Shaping an antibody to a nucleoid-associated protein

The surface this antibody covers is mostly helical, with adjoining loops, and mixes leucine, methionine and alanine with a phenylalanine and some polar side chains. It belongs to a nucleoid-associated protein from Planctomycetaceae, possibly just one domain of it. Both the structures and the binding changes described here come from computation, not experiment.

Target sequence: MFGQMAGLAANLWSMRSQMGEMAAKFQRLQTDLANLRFSATSGPVQVEVNGLLHMTNCEVQPGYREVDIARCTIEATNEAMKQAQAAAAKETQSALGDLSMLQGLLGGKLPSP

Starting antibody Fv: VH: EVQLVQSGAEVKKPGESLKISCKGSGYNYVLQFVHWVRQAPGQRLEWMGSILVVVGLPAYNQKFKDRFVFSLDTSVSTAYLQISSLKAEDTAVYYCARVHQNIDIYWGQGTTVTVSS VL: DIQMTQSPSSVSASVGDRVTITCSASQGIENWLNWYQQKPGKAPKLLIYHASSLQSGVPSRFSGSGSGTDFTLTISSLQPEDFATYYCQYGFYFFGTFGGGTKLEIK

Backbone model:
């Protein structure tokens, strides 16, 4: 409920300026990353994370020793997180374009109309 | 709440190097900037530049593109400012700041750096 | 680059006074202006963002107004804890240019 209100507010701001456009792009990007899913498997363990690096599912097949399950959970989680981090970086660069727009904003210059 | 803790005060000679740390919780948010700001004695706040956490890419104010390096170690939730070839004019308090949830700005306590013979 | 000019550079006032501080931008910046309070030896604290929005936890005696190039910070009834230097800043969560500051001294 409140997440939708925050997203709506950022969308309204994007219609006003280059700074507002950037803020809306970041808000949109956060929403899009939250909806992506990445999974990895190690032995009996399958882990799923989203593009914001939150774990969204963990499934374990029966019949394995506890020490093996713990190890496989670490392995699956780390691999899923690696995939998500790579995708988050790619989506971020795509959404923001090259560094010139980011450098312009961070350098204190107004974005061109 | 996010809290940023910076490394302690430094006294250095010209030509030396130093590395200031800025540790805080919550570096697992994808769309975060860590900003570096300095304040020389009696002077205004001066934005030095920023680093976007998710891609680890720094952007520097033109004045600070030489001798100053921003970096991250997300495994310990820490940002770093490295200054090489220190000059007396680098004497200042150095702050890190981070934006939380797109509107809240959290500041480190500052790191006092003194560069003198 | 955008230059931010604050005035006055210092002001002396008594507890209970209404104080206004102004900030002018060299170009139109819509409402992308923040106000900070900085006490000696401390990091700055955000008071106002987007020219007029009060940051959470900031007393309601602080208010901001303006858009475009001319902006005002108002303290409606000065308190002893309001002794500080106040900075305007062009920016959002992307930091940018700070003003020169206004030192507020309590008589």

Heavy-chain residues are prefixed H: and light-chain residues L:, while unprefixed residues are the target's. Numbering is sequential along each chain, and the CDRs are the antibody's binding loops. Each mutant is built on, and compared with, the best design so far, called the incumbent.

1. What does H:V30I + H:V55L + H:H100Y do? H:Val30 in CDR-H1 rests against Leu33 and Leu52, H:Val55 in CDR-H2 meets Ala89 and Thr92, and H:His100 in CDR-H3 has no steady partner.

Prediction: The mutant ranks better and becomes the incumbent. In a shifted pose, H:Ile30 touches Leu52, Leu53 and Ala88, H:Leu55 keeps valine's partners, and H:Tyr100 grazes Gln30. H:Leu52 also reaches Phe26, and L:Glu30 forms a salt bridge with Arg16. Slightly larger aliphatic side chains may fill this surface better, but no single replacement can take the credit.

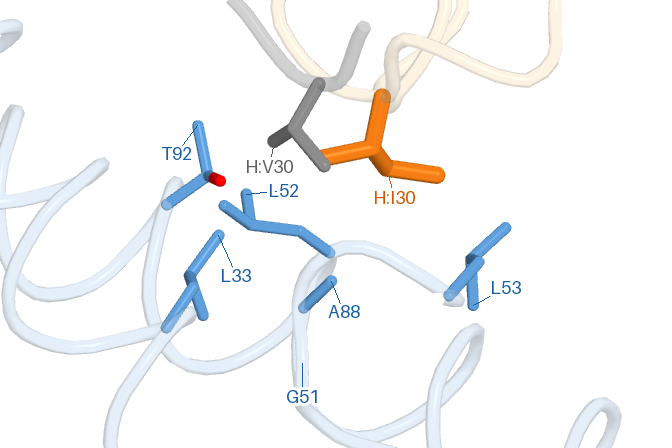
H:V30I is shown with Leu33, Leu52, Leu53 and Ala88, the old side chain in gray, the new in orange and the target's residues in blue. These views use one predicted model apiece and draw its polar contacts as dashes; the text counts only contacts that most of the models share.

2. How does H:L55Y fare, putting an aromatic ring where leucine lies against helical Ala89 and Thr92?

Prediction: It ranks far worse, and no reliable bound arrangement emerges. A rigid ring is probably too bulky for this spot against the helix.

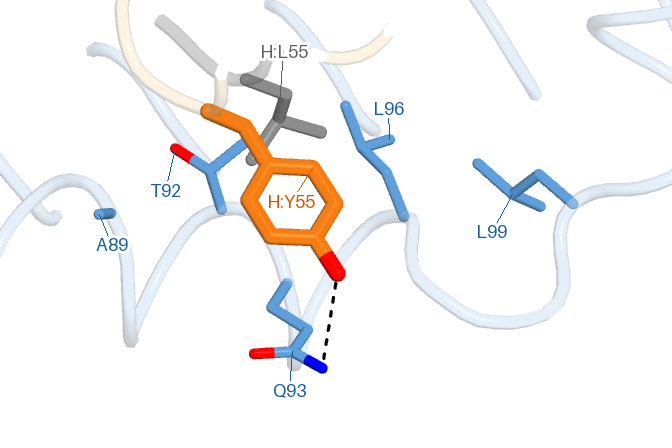
H:L55Y is shown with Ala89, Thr92 and Gln93.

3. What about H:L55F, which offers the same Ala89 and Thr92 a ring without a hydroxyl?

Prediction: This too is a far poorer predicted binder, with no dependable pose. Since both aromatics fail, size and shape are likelier causes than tyrosine's polar tip.

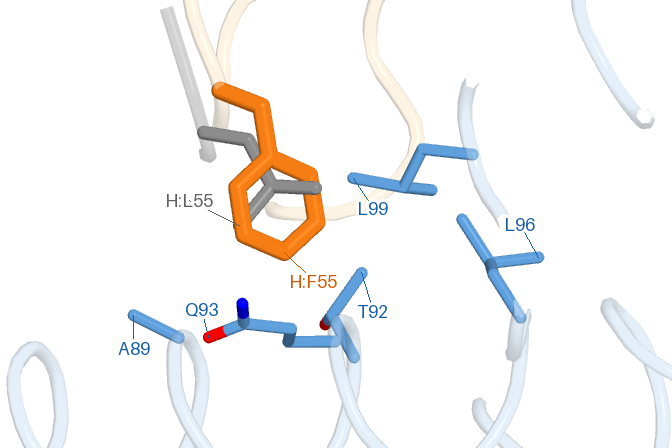
H:L55F is shown with Ala89, Thr92 and Gln93.

4. Where does H:I30V + H:L55I + H:Y100H lead? H:Ile30 contacts Leu52, Leu53 and Ala88, H:Leu55 contacts Ala89 and Thr92, and H:Tyr100 brushes Gln30.

Prediction: Computed binding goes down. Although the pose moves, H:Val30 and H:Ile55 keep the same partners, while H:His100 loses touch with Gln30. That loss may matter, as may a less snug fit at the other two positions; their effects cannot be separated.

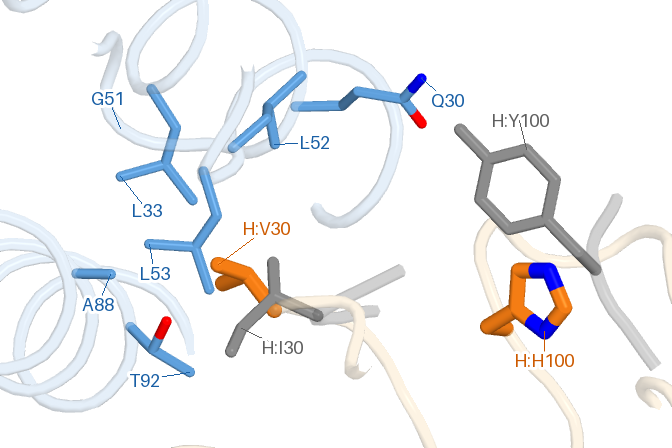
H:I30V and H:Y100H are shown with Gln30, Leu52, Leu53 and Ala88.

5. What follows from H:F33W + H:Y100H + L:E30H? H:Phe33 in CDR-H1 sits against Phe26 and Leu106, H:Tyr100 skims Gln30, and L:Glu30 in CDR-L1 pairs with Arg16.

Prediction: The mutant ranks worse. H:Trp33 retains both partners, H:His100 has none, and L:His30 touches Arg16 without a salt bridge. The shifted pose also parts H:Ile30 from Ala88 and H:Val54 from Ala89. Losing the charge pair could contribute, and H:Y100H appears in both this mutant and the last, but neither cause is isolated.

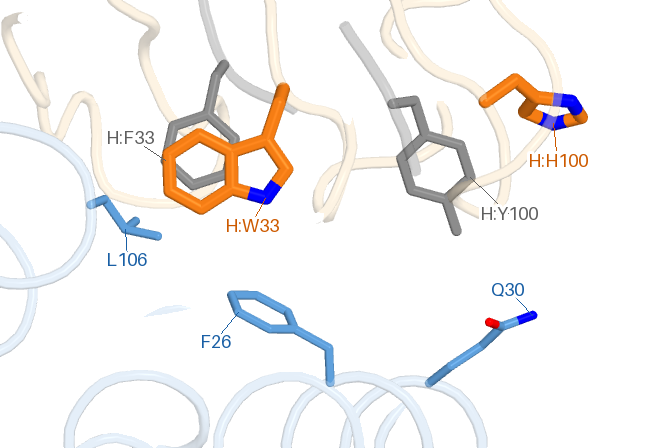
H:F33W and H:Y100H are shown with Phe26, Gln30 and Leu106.

6. How does the interface respond to H:L31F, in CDR-H1, where leucine lies along Leu29, Gln30 and Leu33?

Prediction: The result is a poorer predicted binder. H:Phe31 keeps those partners and adds Phe26, and H:Leu57 reaches Pro111. However, H:Leu52 loses Phe26, H:Phe33 loses Leu106 and framework H:Trp47 loses Gly107. The ring seems to make room for itself at its neighbors' expense.

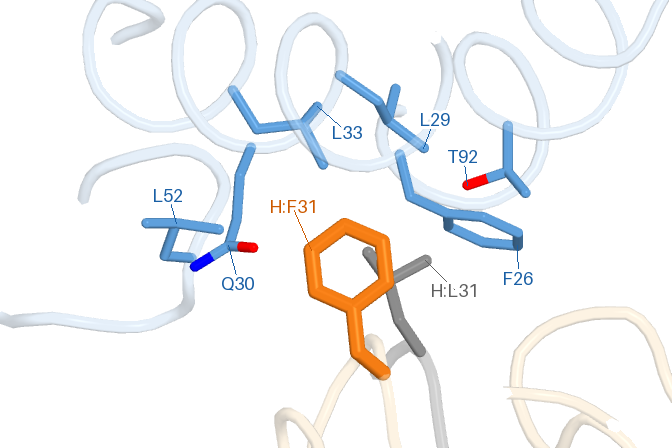
H:L31F is shown with Phe26, Leu29, Gln30 and Leu33.

7. What is the effect of L:F94L, at a CDR-L3 phenylalanine with no steady target contact in the incumbent?

Prediction: The ranking is about the same, and the incumbent stays. L:Leu94 finds Leu106, L:Trp32 gains Ala23 and L:Tyr93 gains Met22, while the heavy chain gives up contacts with Leu102, Leu106 and Gly107. These gains and losses plausibly cancel.

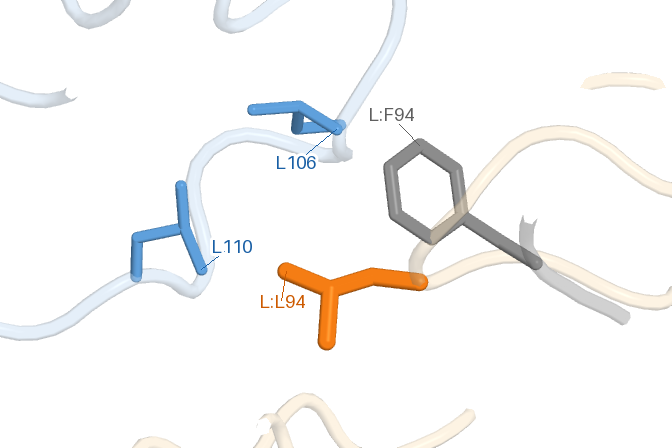
L:F94L is shown with Leu106 and Leu110, the old binder laid onto the new pose.

8. What happens with H:I30T, which brings a hydroxyl to where isoleucine meets Leu52, Leu53 and Ala88?

Prediction: Computed binding falls. H:Thr30 holds Leu53 and Ala88 but not Leu52, and as the pose shifts, H:Leu52 leaves Phe26 and H:Leu57 leaves Leu102. A shorter, more polar side chain probably suits this leucine-rich loop less well.

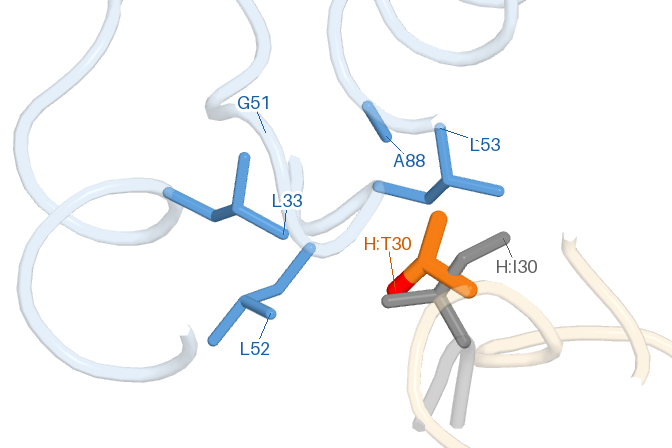
H:I30T is shown with Leu52, Leu53 and Ala88.

9. What comes of H:N28I, at a CDR-H1 asparagine that only brushes Leu52 and Leu53?

Prediction: It ranks better and is carried forward, though H:Ile28 has no steady target contact. The pose shifts, giving hydrogen bonds from H:Tyr29 to Gln30 and from L:Glu30 to Ser17. Meanwhile H:Ile30 loses Ala88, H:Leu57 loses Leu102, and L:Glu30 no longer nestles against Arg16. The benefit is presumably indirect, perhaps through the loop's shape.

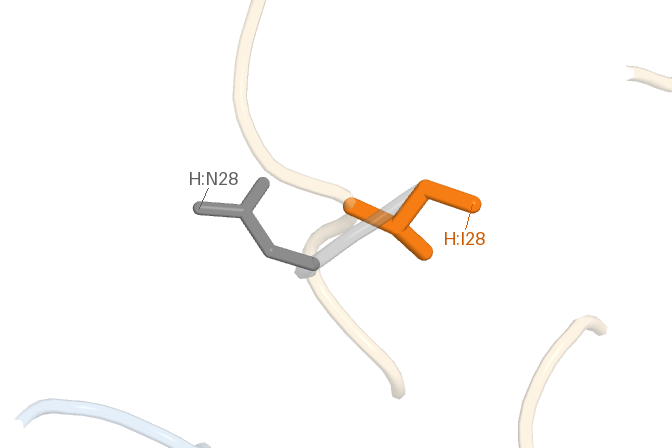
H:N28I is shown, with no target residue near enough to draw.

10. How does H:L52Q + H:L55Q + L:F95L turn out? H:Leu52 in CDR-H2 leans on Phe26, H:Leu55 on Ala89 and Thr92, and L:Phe95 in CDR-L3 on Leu105 and Leu106.

Prediction: Computed binding drops sharply, and the antibody cannot be placed with confidence. Polar amides at two hydrophobic contacts are a likely cause, although the smaller side chain at L:95 may share the blame.

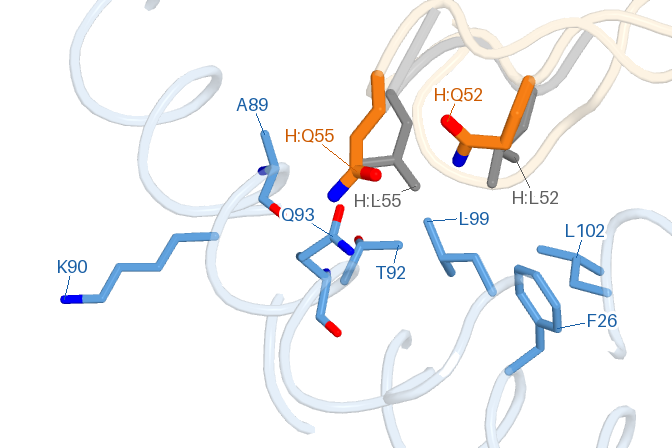
H:L55Q and H:L52Q are shown with Phe26, Ala89 and Thr92, the mutant laid onto the earlier design's pose.

11. What does H:V54W do where a CDR-H2 valine sits against Ala88 and Thr92?

Prediction: The mutant ranks far worse and has no trustworthy pose. Valine's small partners suggest a close approach to the helix, leaving little room for an indole ring.

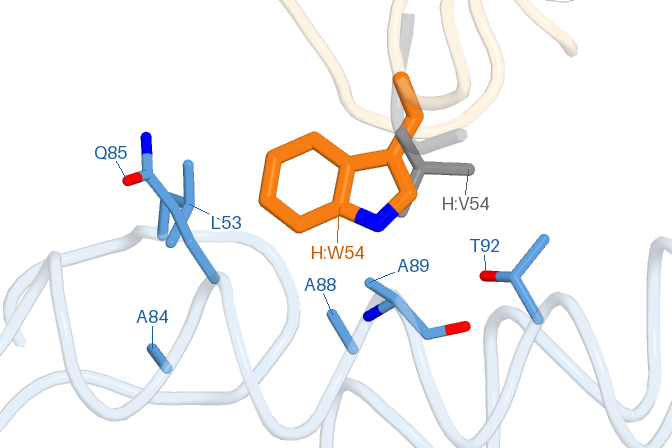
H:V54W is shown with Gln85, Ala88, Ala89 and Thr92.

12. What about H:L52G, which removes the side chain touching Phe26?

Prediction: It is a much poorer predicted binder, lacking any convincing bound structure. Glycine probably leaves a gap beside Phe26 and may also loosen CDR-H2.

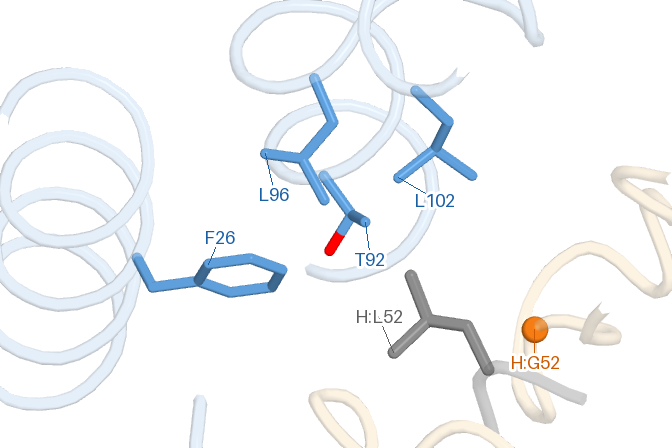
H:L52G is shown with Phe26, Thr92, Leu96 and Leu102.

13. Where does H:F33E take the design, exchanging the ring that meets Phe26 and Leu106 for a carboxylate?

Prediction: Computed binding goes down, and H:Glu33 has no steady partner. In the new pose H:Leu31 gains Leu52, and H:Leu57 and H:Ala59 meet Pro111, but H:Tyr29 loses its hydrogen bond to Gln30 and L:Phe92 loses Ala23. This nonpolar patch likely offers nothing to offset the cost of taking a charge out of water.

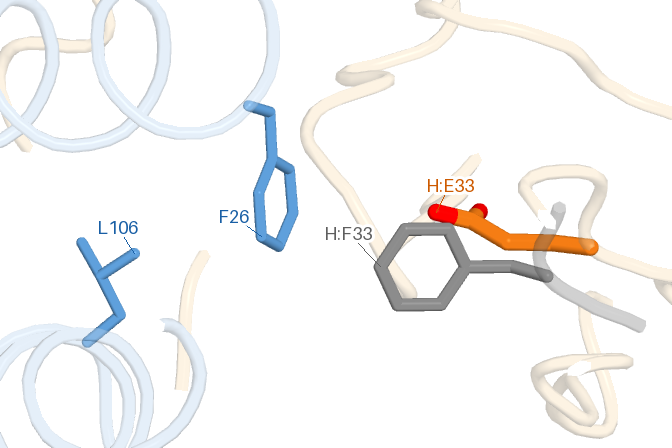
H:F33E is shown with Phe26 and Leu106.

14. What results from H:Y27R, at a CDR-H1 tyrosine resting against His54?

Prediction: The mutant is a better predicted binder and takes over as incumbent. H:Arg27 makes no steady contact, but the pose shifts so that H:Leu31 reaches Leu52, L:Tyr93 reaches Met22 and H:Tyr100 hydrogen-bonds to Gln30. The hydrogen bonds from H:Tyr29 to Gln30 and from L:Glu30 to Ser17 disappear. Releasing His54 may let the antibody settle more favorably, with arginine comfortable in water.

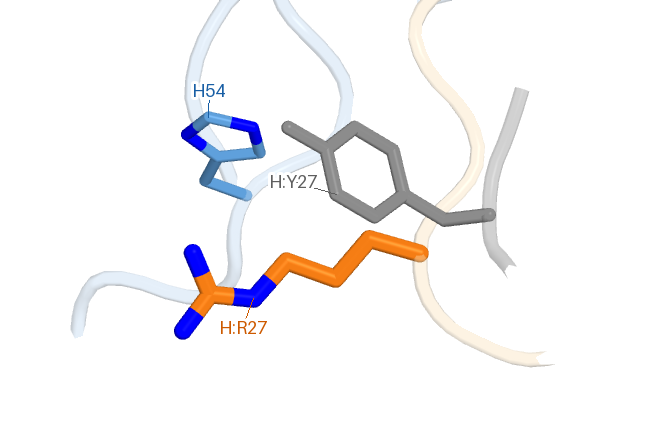
H:Y27R is shown with His54.

15. How does H:N102G fare, at a CDR-H3 asparagine without a steady target partner?

Prediction: It ranks worse. Glycine has no partner either, but the pose moves, breaking the H:Tyr100 hydrogen bond to Gln30 and separating H:Leu55 from Gln93 and L:Tyr93 from Met22. Asparagine may help hold the loop that presents H:Tyr100.

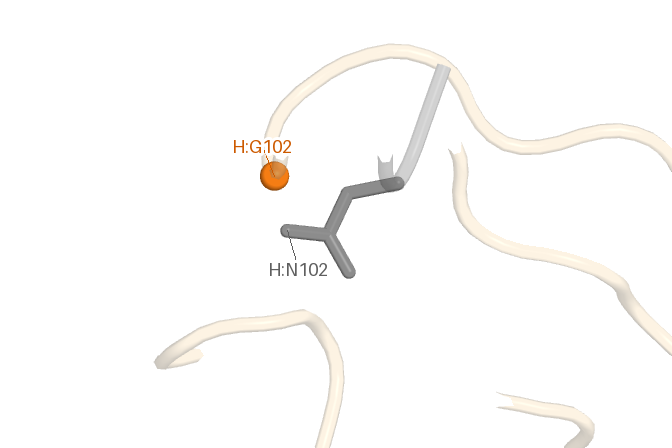
H:N102G is shown, with no target residue close enough to appear.

16. And L:Q55G, at a CDR-L2 glutamine that also lacks steady target contact?

Prediction: Computed binding is essentially unchanged, so the incumbent is kept. L:Gly55 likewise stays clear of the target, and this position probably does little to support the interface.

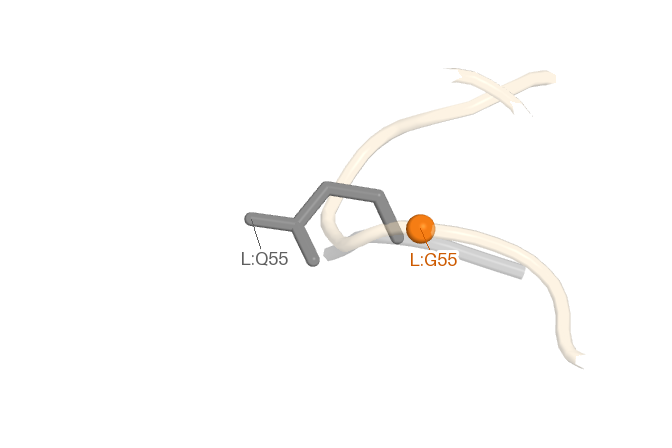
L:Q55G is shown, with no target residue within drawing range.

17. What is the effect of L:F92M, where a CDR-L3 ring spans Met19, Met22 and Ala23?

Prediction: The mutant is a poorer predicted binder. L:Met92 retains only Ala23. The shift brings H:Phe33 onto Leu106 and H:Trp47 onto Leu106 and Gly107, but H:Leu55 loses Gln93 and L:Tyr93 loses Met22. A broad aromatic face seems to cover the methionines better than a narrow, flexible chain.

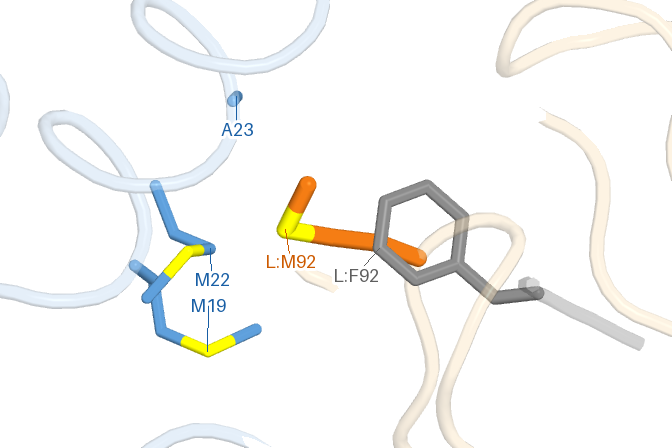
L:F92M is shown with Met19, Met22 and Ala23.

18. What does H:L31W + H:L57E + L:Y93G do? H:Leu31 contacts Leu29, Gln30, Leu33 and Leu52, H:Leu57 in CDR-H2 touches Pro111, and L:Tyr93 in CDR-L3 covers Met22, Ala23 and Phe26.

Prediction: It ranks far worse, with no credible pose. Crowding at H:31 would fit the earlier phenylalanine result, but a charge beside Pro111 or the missing tyrosine ring could equally be responsible.

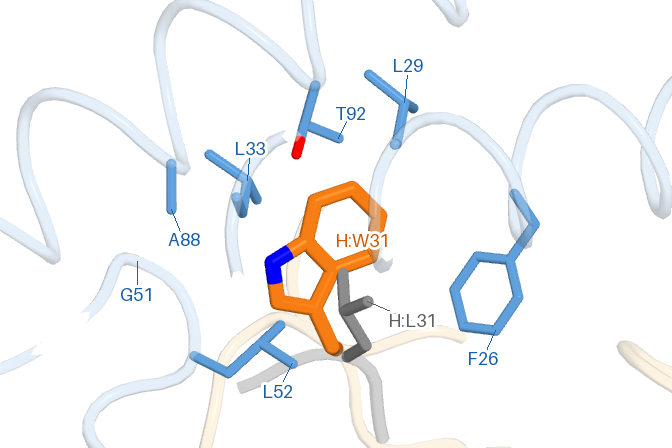
H:L31W is shown with Phe26, Leu29, Leu33 and Leu52.

The best design overall is mutant 14, which carries H:Y27R + H:N28I + H:V30I + H:V55L + H:H100Y and the original light chain. It ranks far better than the start, and its predicted interface is moderately confident.

Final sequence: VH: EVQLVQSGAEVKKPGESLKISCKGSGRIYILQFVHWVRQAPGQRLEWMGSILVVLGLPAYNQKFKDRFVFSLDTSVSTAYLQISSLKAEDTAVYYCARVYQNIDIYWGQGTTVTVSS VL: DIQMTQSPSSVSASVGDRVTITCSASQGIENWLNWYQQKPGKAPKLLIYHASSLQSGVPSRFSGSGSGTDFTLTISSLQPEDFATYYCQYGFYFFGTFGGGTKLEIK

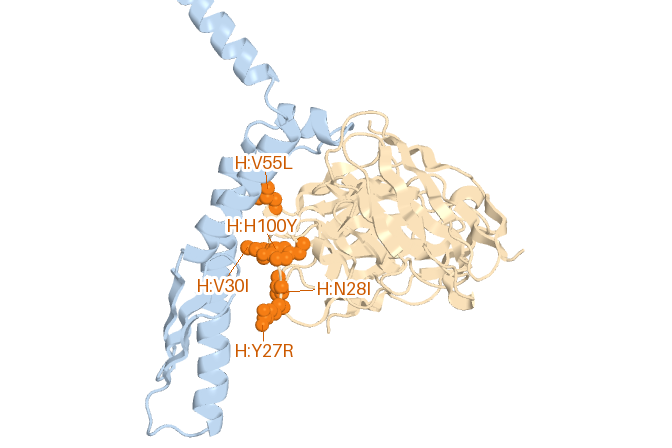
The whole final complex is shown with the target in pale blue, the binder in pale orange and the side chains that differ from the start as orange spheres.

What, then, does this target want? The predictions favor a largely hydrophobic interface with side chains matched in size to each patch. Aliphatic residues suit the heavy chain: H:Ile30 against Leu52 and Leu53, H:Leu31 along Leu29 to Leu33, H:Leu52 on Phe26, and H:Val54 and H:Leu55 against the helix bearing Ala88, Ala89 and Thr92. Aromatic rings are favored at H:Phe33 on Phe26 and at L:Phe92 over Met19, Met22 and Ala23. L:Tyr93 and L:Phe95 extend the coverage and H:Tyr100 hydrogen-bonds to Gln30, though none of these is tested alone.

Away from direct contact, the predictions favor H:Arg27, H:Ile28 and H:Asn102, probably for their influence on loop shape and pose, while leucine at L:94 and glycine at L:55 make little difference. They argue against large rings at H:31, H:54 and H:55, a hydroxyl at H:30, a negative charge at H:33, methionine at L:92, and glycine at H:52 or H:102.